The target is a bulb-type lectin domain-containing protein from Collybiopsis luxurians FD-317 M1: MASSRTVNVSPSLSPPLVTSSSLATEGYSGLSMARTRPQTSTPTCTFTSKPTMSYVHPYGSTLPEDGVIGRGYGLISDSKRVTFVVTTSGDLQLIGDGRILWSVNGKNASFVKMQTDGNCCGYTPDGVAMWATQTNGNNHPYNLVCQNDGNLVVYEKGGVPVWASQTGGEIHD

The starting design is a 63-residue minibinder: MSEREKLRIILEKRIRILRSAMKSMERFMEKHRNDGEPYRIMLANYLEPKGGFEGNERALKAL

Predicted starting complex, target first:
């Protein structure tokens, strides 16, 4: 299914780096390629891997401003057909009807925070930013929403979209 | 300037980020402290940034 750009699934679509152009207060410190020897070798999922469909969703479909989800946790759309998860192996995945719609892979993600500065960021276990929507702003509240149509969207005040995975419409109904 | 000072700045920034995440989760847990499942789920989730925070603090103190 990758022949046509699966829908914005590109690990490099996340701003890999940093440079803080939009990570104002919580700081995107950048991922150093040369220093990425994450202990990938830490296969934390040694035989305790549970069925991959058993992620937990404490916020339902919406990560509210100030909300955080970590490995093993995610958001699930109201239809239950679309999930956004931080995988136990450190990837961010948006999954609809059993297929990956969008992802950030190989960056050692540990948690995602919908920040109070309007940016939504993913961080490694050591607090190094490895993904961000760059939606810093003052039109609060900001929310990250996992939608029935397959889109993952940051909205600012009034339901105005300011970032999207651009996978809307991939899931019909 | 010095490599030690550069590392200290990096560790301090990571510590602030991780502490911010922990405080956000603590607020969620306080709001749901009597709600059972949401509290327990977030308490488990909280271990992620907590471990990173402690590790960065140890590294900072070793400078």
């Amino acid at each position: 299914m990758a022949s046509s750009r699966t829908v914005n699934v590109s690990p490099s679509l996340s701003p890999p780096l940093v440079t803080s152009s939009s990570l104002a207060t919580e700081g995107y410190s950048g991922l150093s390629m040369a220093r990425t020897r994450p202990q990938t070798s830490t296969p934390t999922c040694t035989f305790t891997s549970k069925p991959t469909m058993s992620y937990v969703h404490p916020y339902g479909s919406t990560l509210p401003e100030d909300g955080v989800i970590g490995r093993g946790y995610g958001l699930i759309s109201d239809s239950k057909r679309v999930t956004f998860v931080v995988t136990t192996s450190g990837d961010l995945q948006l999954i609809g009807d059993g297929r990956i719609l969008w992802s950030v892979n190989g960056k050692n993600a540990s948690f995602v925070k919908m920040q109070t500065d309007g940016n939504c960021c993913g961080y490694t276990p050591d607090g190094v930013a490895m993904w961000a929507t760059q939606t810093n702003g003052n039109n609060h509240p900001y929310n990250l929403v996992c939608q029935n149509d397959g889109n993952l969207v940051v909205y600012e005040k009034g339901g105005v979209p300011v970032w999207a995975s651009q996978t809307g419409g991939e899931i019909h109904d | 300037m010095s490599e030690r000072e550069k590392l200290r700045i990096i560790l301090e920034k990571r510590i602030r980020i991780l502490r911010s995440a922990m405080k956000s989760m603590e607020r969620f847990m306080e709001k749901h402290r009597n709600d059972g499942e949401p509290y327990r789920i977030m308490l488990a989730n909280y271990l992620e940034p907590k471990g990173g925070f402690e590790g960065n603090e140890r590294a900072l103190k070793a400078l």

The site is a surface of strands and loops. The binder's first helix lies across target Val68, Phe111 and Tyr123, forms polar contacts with target Asp66 and Lys113, and reaches the loop from Asp126 to Val128. Its second helix meets target Val56 and Tyr73.

Every structure and outcome here is a computed view of the interface, not a laboratory measurement. Each candidate is made from, and compared with, the best design so far, called the reference. Mutations are always in the binder.

## Candidate 1

Q: Arginine 14 to leucine, leucine 18 to asparagine and asparagine 45 to isoleucine: good idea or bad idea?

A: Bad idea; predicted binding drops sharply, and the start remains the reference. There, first-helix Arg14 and Leu18 cover target Phe111 and the Asp126 loop, while second-helix Asn45 meets target Tyr73. The candidate cannot be placed reliably. Making Leu18 polar may spoil a hydrophobic contact, but no mutation is isolated.

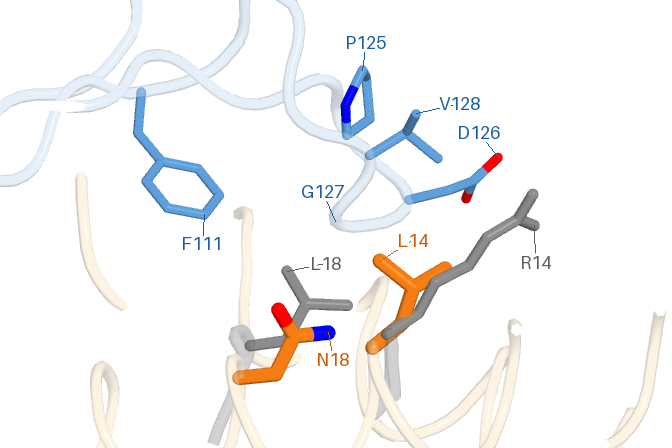
Leucine 18 to asparagine and arginine 14 to leucine, overlaid on the reference pose, with old side chains gray, new ones orange and target residues, including Phe111 and Val128, blue. Only one of the repeated predictions is pictured each time, with dashes for its possible hydrogen bonds; the text follows the consensus of the predictions, so the two can differ.

## Candidate 2

Q: After proline 49 to valine, is the binder predicted to attach better?

A: Yes, it is, and this becomes the reference. In the second helix, Pro49 only grazes target Phe111, whereas Val49 rests against the ring. Binder Asn45 also gains contact with target Gly70. Valine probably helps by covering hydrophobic surface, and perhaps by restoring the backbone hydrogen bond donor that proline lacks.

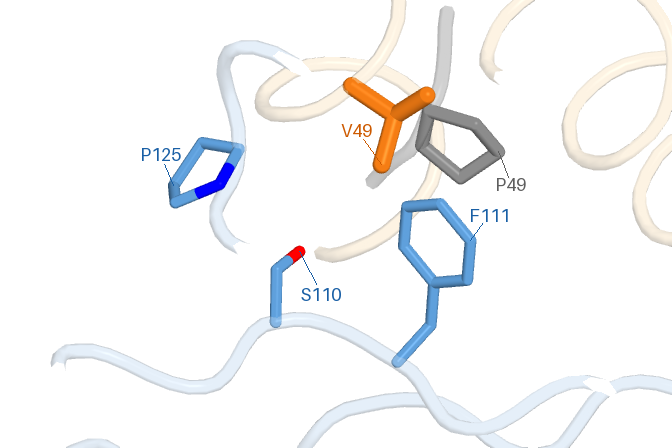
Proline 49 to valine, beside target Ser110, Phe111 and Pro125.

## Candidate 3

Q: Does predicted binding go down after glycine 52 to valine?

A: Yes, it goes down, so glycine stays. Either residue at this second-helix position only brushes target Pro125 and Asp126. Elsewhere some contacts form, but binder Arg14 leaves target Val128, and binder Glu48 loses its bonds to target Arg71 and Ser110. The added bulk may unsettle the helices.

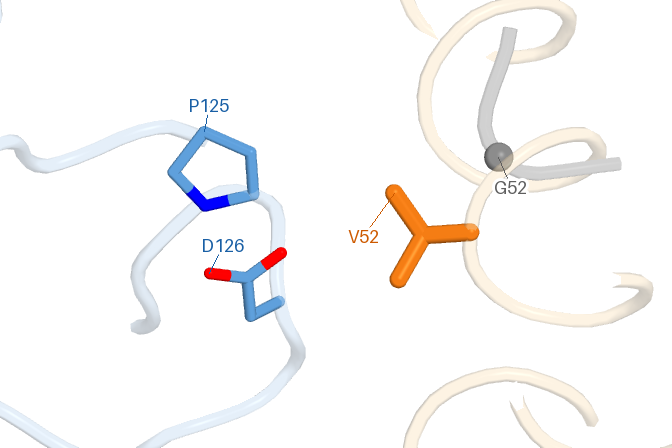
Glycine 52 to valine, near target Pro125 and Asp126.

## Candidate 4

Q: Is alanine 21 to valine a good idea or a bad one?

A: Neither, really. Predicted binding holds steady, and alanine stays. Ala21, in the first helix, sits against target Phe111. Valine also reaches target Val68, but binder Ser24 loses its own contact there, and binder Glu48 loses its hydrogen bond to target Ser110. Gains and losses seem to cancel.

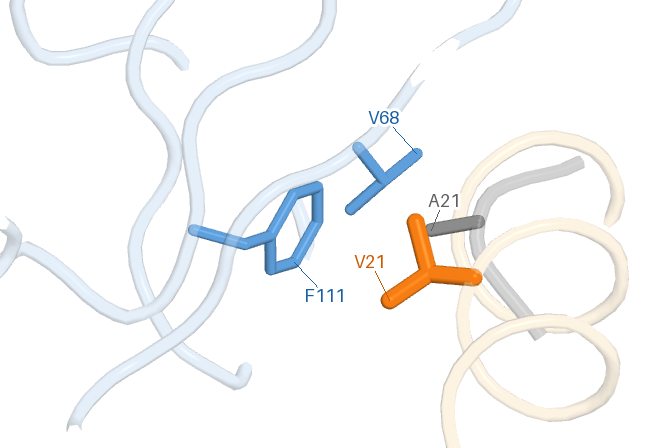
Alanine 21 to valine, with target Val68 and Phe111.

## Candidate 5

Q: Could asparagine 56 to alanine improve the modelled attachment?

A: No, it is about as before, and the reference stands. Asn56, late in the second helix, hydrogen bonds to the backbone of target Asp126; alanine makes no lasting contact. That bond apparently adds little, perhaps because water can replace it.

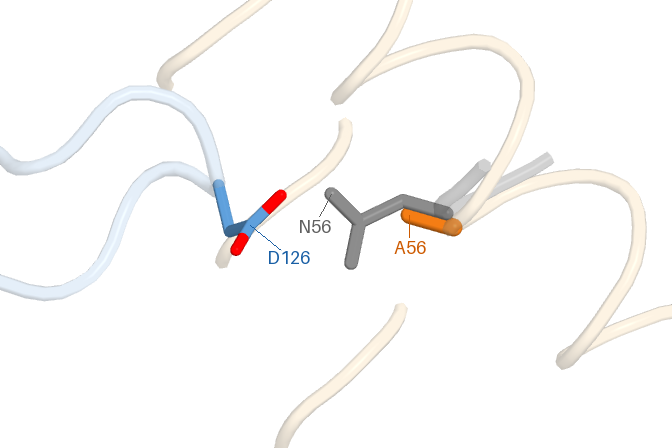
Asparagine 56 to alanine, near target Asp126.

## Candidate 6

Q: With alanine 21 to leucine, does predicted binding fall?

A: Yes, steeply, so alanine stays. Leucine reaches target Val68 as well as Phe111, but the binder shifts. Despite new contacts with target Val56 and Thr88, its Arg14, Ser20 and Ser24 lose contacts with target Val128, Lys113 and Val68, respectively. The space seems to admit valine but not leucine.

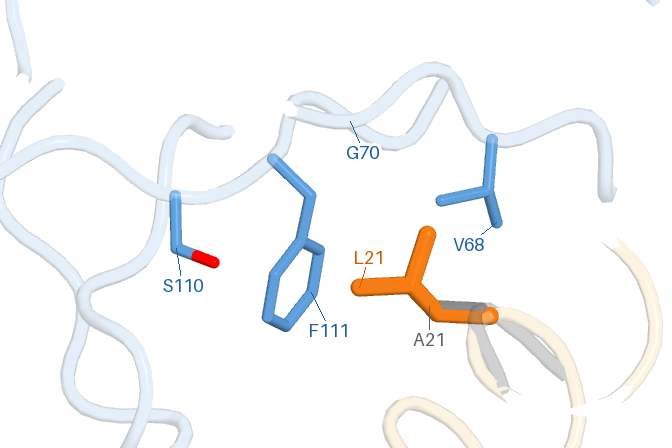
Alanine 21 to leucine near target Val68 and Phe111, with the old binder overlaid on the new pose.

## Candidate 7

Q: Glutamate 3 to lysine with isoleucine 17 to threonine: good idea or bad?

A: Good idea; predicted affinity rises, and both first-helix mutations enter the reference. Position 3 has no persistent target contact before or after. Ile17 touches target Phe111 and Tyr123, while the smaller, more polar threonine keeps only Tyr123 here. These contacts do not explain the gain, and neither mutation can claim it alone.

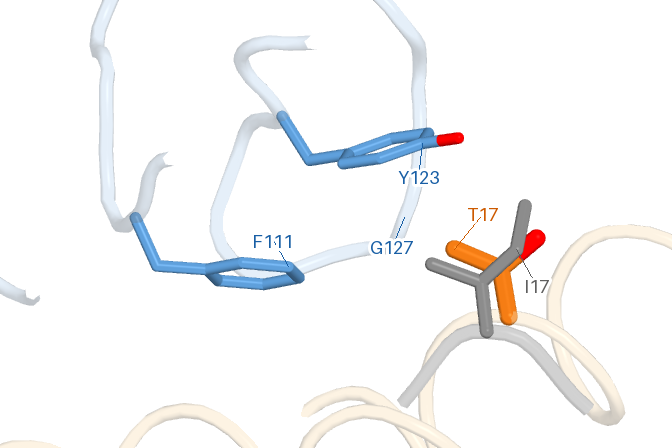
Isoleucine 17 to threonine, with target Phe111, Tyr123 and Gly127.

## Candidate 8

Q: Is the binder expected to attach better after alanine 21 to isoleucine?

A: No, much less well, and the mutation is dropped. Isoleucine adds target Val68 to the Phe111 contact, but nearby binder Ser24 loses its hold on target Asp66, Val68 and Lys113. As with leucine, a large side chain probably props the first helix away from the strands.

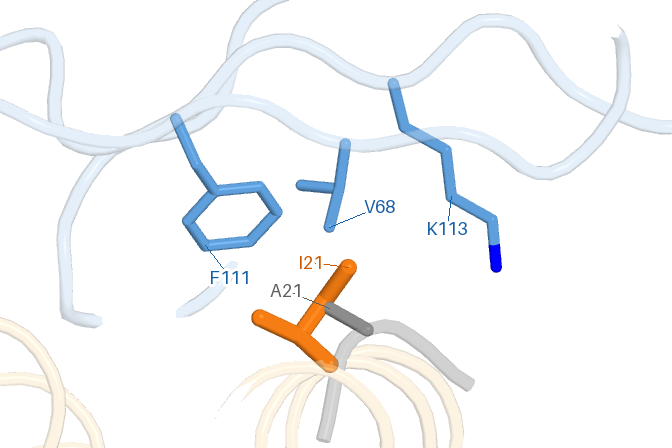
Alanine 21 to isoleucine, with target Val68, Phe111 and Lys113.

## Candidate 9

Q: Does computed binding decline after alanine 21 to glutamate and tyrosine 39 to tryptophan?

A: Yes, greatly; neither is kept. Glu21 retains target Phe111, adds Val68 and forms a salt bridge with Lys113, yet the binder moves and its Ser24 loses the same contacts again. Either ring at second-helix position 39 merely skims target Tyr73. Crowding at 21 would fit the earlier results, though tryptophan may contribute.

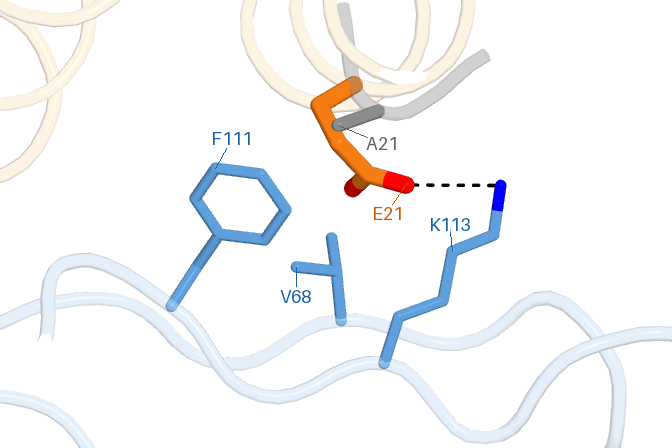
Alanine 21 to glutamate, with target Val68, Phe111 and Lys113.

## Candidate 10

Q: Are arginine 14 to aspartate, serine 20 to aspartate and arginine 27 to isoleucine a good idea?

A: No, predicted binding drops sharply, and the reference stands. Along the first helix, Asp14 only grazes target Val128, where arginine rested; Ile27 loses the salt bridge to target Asp66; and Asp20 turns a faint contact with target Lys113 into a backbone hydrogen bond. All three make the binder more negative, which may be unfavorable near target Asp66 and Asp126.

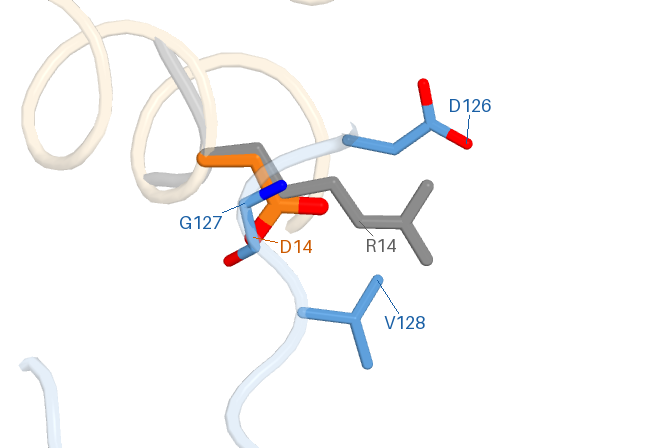
Arginine 14 to aspartate near target Asp126, Gly127 and Val128, with the old binder overlaid on the new pose.

## Candidate 11

Q: Does serine 24 to glutamine give better predicted attachment?

A: Yes, and it becomes the reference. In the first helix, Ser24 bonds to target Lys113 and the Asp66 backbone. The longer glutamine bonds to the Asp66 side chain instead, still touching target Val68. Binder Ile41 and Asn45 gain contact with target Arg71, while several contacts go, including binder Arg27's salt bridge. Better seating of the second helix may outweigh those losses.

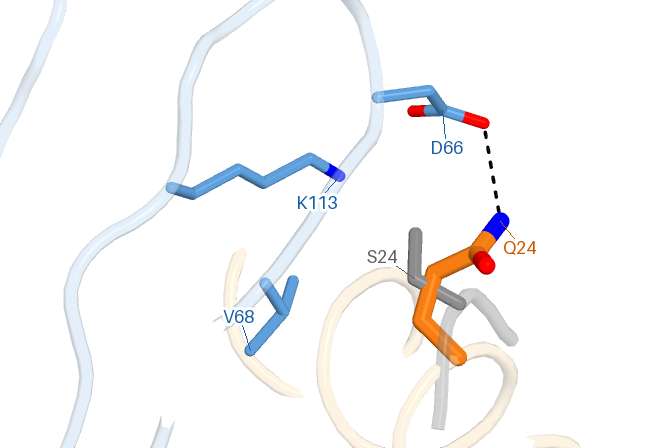
Serine 24 to glutamine, with target Asp66, Val68 and Lys113.

## Candidate 12

Q: After glutamate 48 to phenylalanine, does predicted binding go down?

A: No, it stays level, and glutamate is retained. Phenylalanine gives up this second-helix position's salt bridge with target Arg71 but still lies against target Pro125. The bridge seems dispensable, as charge pairs exposed to water often are.

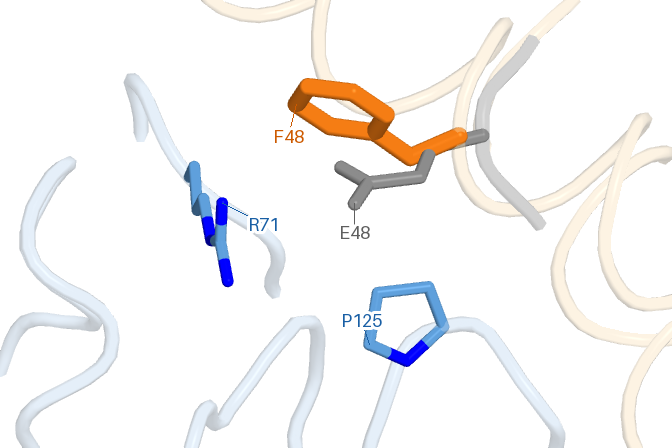
Glutamate 48 to phenylalanine, with target Arg71 and Pro125.

## Candidate 13

Q: Proline 38 to arginine: good idea or bad idea?

A: Neither; modelled binding holds steady, and the reference is unchanged. Early in the second helix, Pro38 leans on target Val56. Arginine keeps that contact and bonds to the backbone of target Ser54, while binder Gln24 gains a bond to target Tyr59. Immobilizing a long, flexible side chain may offset those gains.

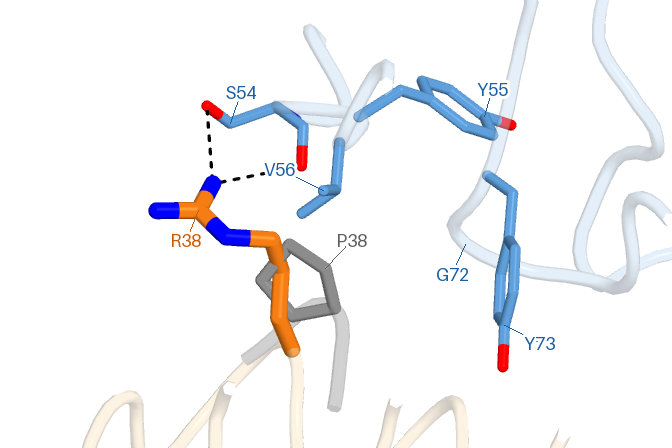
Proline 38 to arginine, near target Ser54, Val56 and Tyr73.

## Candidate 14

Q: Would methionine 25 to arginine be expected to improve attachment?

A: No, predicted attachment is far weaker, so methionine stays. From the first helix, Met25 presses against target Phe111. Arginine makes only glancing contacts there and around target Arg71, and binder Asn45 loses its bond to the target's Ser110 backbone. A positive charge probably suits neither the hydrophobic patch nor the neighboring arginine.

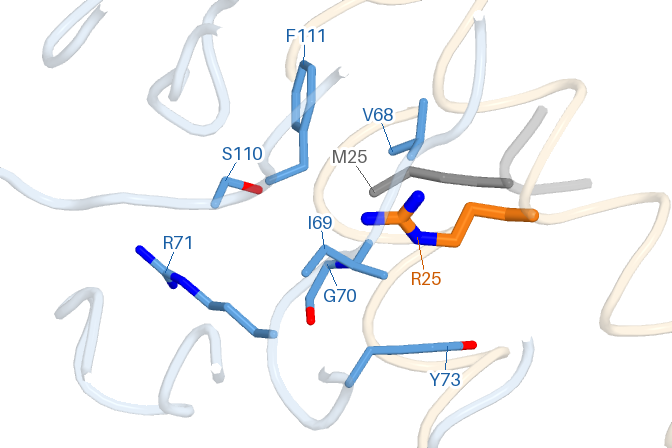
Methionine 25 to arginine, among target Val68, Arg71, Ser110 and Phe111.

## Candidate 15

Q: Do glutamine 24 to leucine, aspartate 35 to tyrosine and asparagine 45 to tyrosine lower predicted binding?

A: Yes, by a lot; none is kept. Leu24 still meets target Val68 but cannot bond to Asp66. In the binder's loop, position 35 loses its faint touch on target Val56. Tyr45 contacts target Arg71 and Thr88 but forfeits asparagine's hydrogen bonds to Ser110. Lost polar bonds may matter, though the effects cannot be separated.

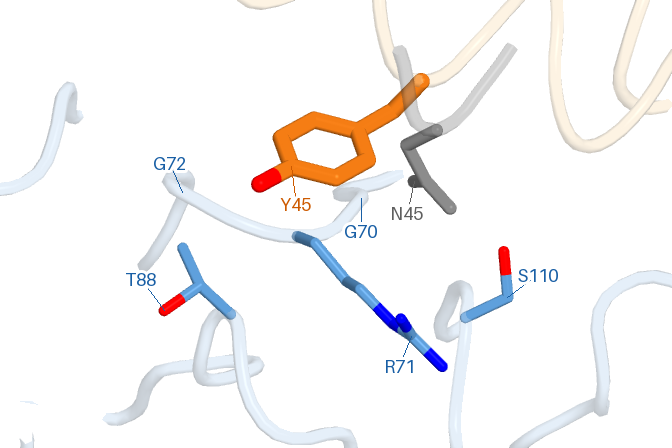
Asparagine 45 to tyrosine, near target Arg71, Thr88 and Ser110.

## Candidate 16

Q: Glutamine 24 to valine, proline 38 to alanine and asparagine 45 to aspartate: good idea or bad?

A: Good idea; predicted affinity rises, and all three join the reference. Val24 keeps target Val68 without the Asp66 bond, and Ala38 touches target Val56 more lightly than proline. Asp45, shaped like asparagine but charged, still bonds to target Ser110 and adds a salt bridge to target Arg71 and a hydrogen bond to its backbone. That pairing is a plausible cause, but it is not tested alone.

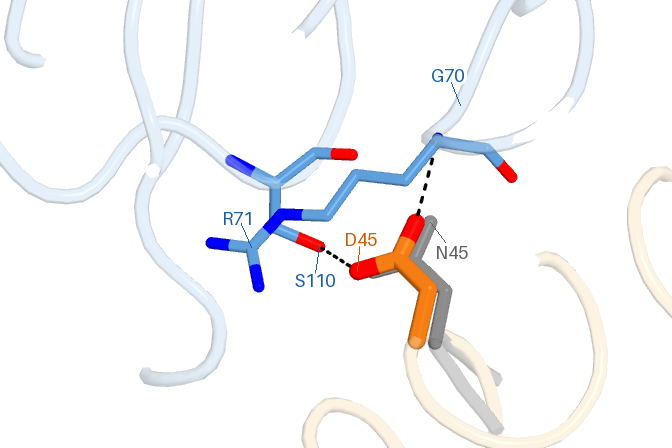
Asparagine 45 to aspartate, with target Gly70, Arg71 and Ser110.

## Candidate 17

Q: Does computed binding weaken with glutamate 48 to isoleucine?

A: No, it stays level, and the reference stands. Like phenylalanine, isoleucine loses the salt bridge with target Arg71 and preserves contact with target Pro125. A nonpolar surface against that proline appears to serve about as well as glutamate.

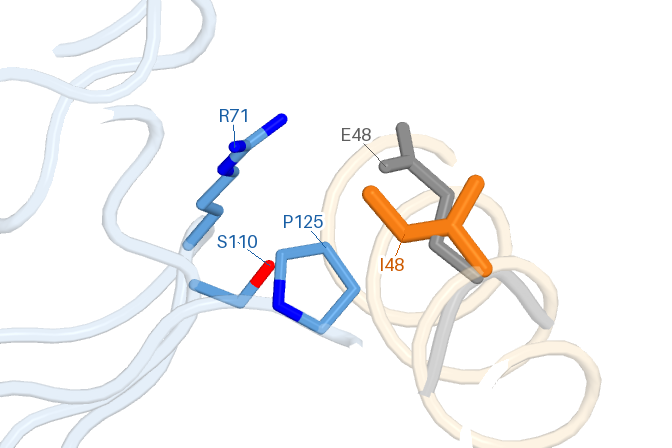
Glutamate 48 to isoleucine, with target Arg71, Ser110 and Pro125.

## Candidate 18

Q: After leucine 18 to histidine, alanine 21 to proline and aspartate 45 to isoleucine, is predicted attachment better?

A: No, it is far poorer, and all are discarded. In the reference, Leu18 and Ala21 cover target Phe111, and Asp45 holds target Arg71 and Ser110. The candidate's placement is too uncertain to give new contacts. Histidine's polarity, proline's disruption of the helix and the lost charge could each contribute.

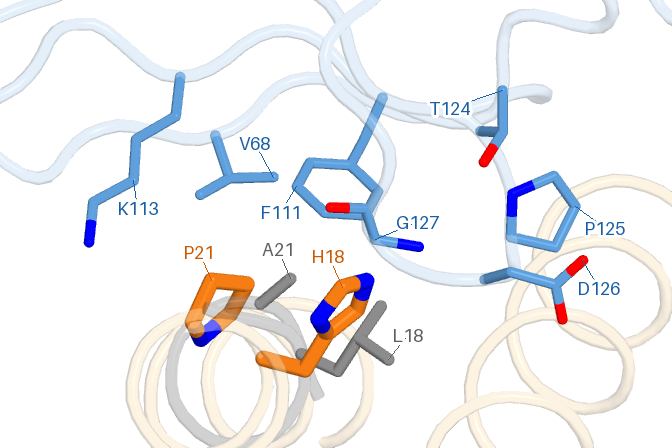
Leucine 18 to histidine and alanine 21 to proline, overlaid on the reference pose near target Val68, Phe111 and Asp126.

## Candidate 19

Q: Does predicted binding fall with arginine 14 to tryptophan and threonine 17 to tyrosine?

A: Yes, sharply, so the reference stays. There, Arg14 lies against target Gly127, and Thr17 against target Phe111 and Tyr123. No dependable arrangement emerges for the candidate. The large rings may crowd this part of the first helix against the target, though either could be responsible.

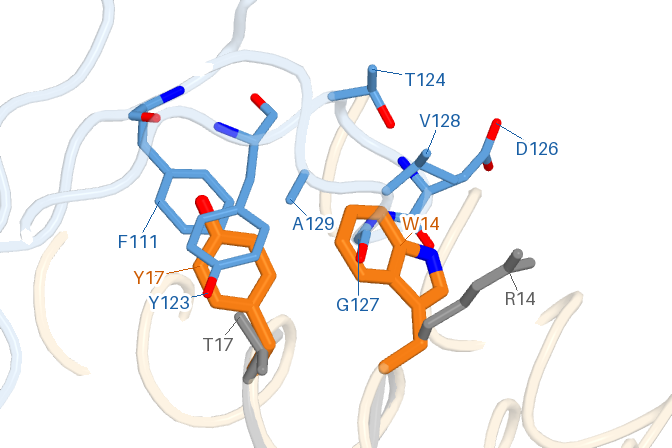
Arginine 14 to tryptophan and threonine 17 to tyrosine, overlaid on the reference pose near target Phe111, Tyr123 and Gly127.

## What the predictions favor

The best design overall is candidate 16: MSKREKLRIILEKRIRTLRSAMKVMERFMEKHRNDGEAYRIMLADYLEVKGGFEGNERALKAL

Its predicted binding is far better than the start's, and its interface is modelled with confidence. It carries glutamate 3 to lysine, isoleucine 17 to threonine, serine 24 to valine, proline 38 to alanine, asparagine 45 to aspartate and proline 49 to valine.

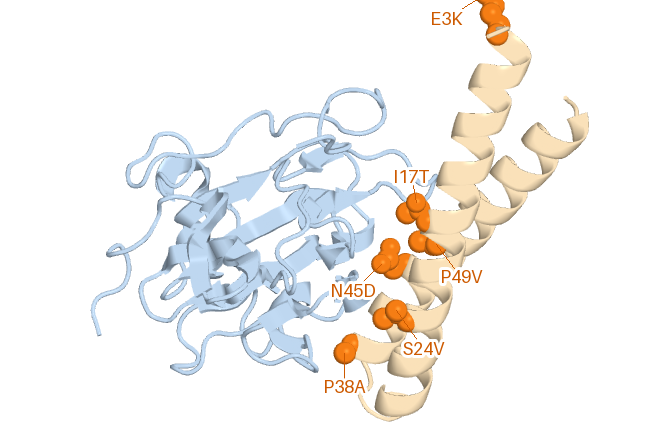
The final complex, with the target pale blue, the binder pale orange and side chains that differ from the start as orange spheres.

The predictions favor a close, largely hydrophobic fit around target Phe111, supplied by binder Thr17, Leu18, Ala21, Met25 and Val49. Position 21 should stay small: valine is tolerated, but leucine and isoleucine are costly. Binder Phe28, Ile41 and Met42 extend the interface over the target loops around Tyr59 and Gly72, though they are never varied.

Beside target Arg71 and Ser110, the favored designs have a short polar residue at binder position 45, aspartate in the best, although it only ever changes alongside other positions. At 24, glutamine improves on serine, and valine against target Val68 succeeds in combination. Binder positions 38, 48 and 56 look forgiving, so an added hydrogen bond or salt bridge does not guarantee a predicted gain.

The predictions argue against bulk at 21, arginine at 25 and valine in place of Gly52. More tentatively, because the evidence comes from combined mutations, they disfavor replacing Arg14, making Leu18 polar, and putting tyrosine at 17 or a bulky, nonpolar side chain at 45.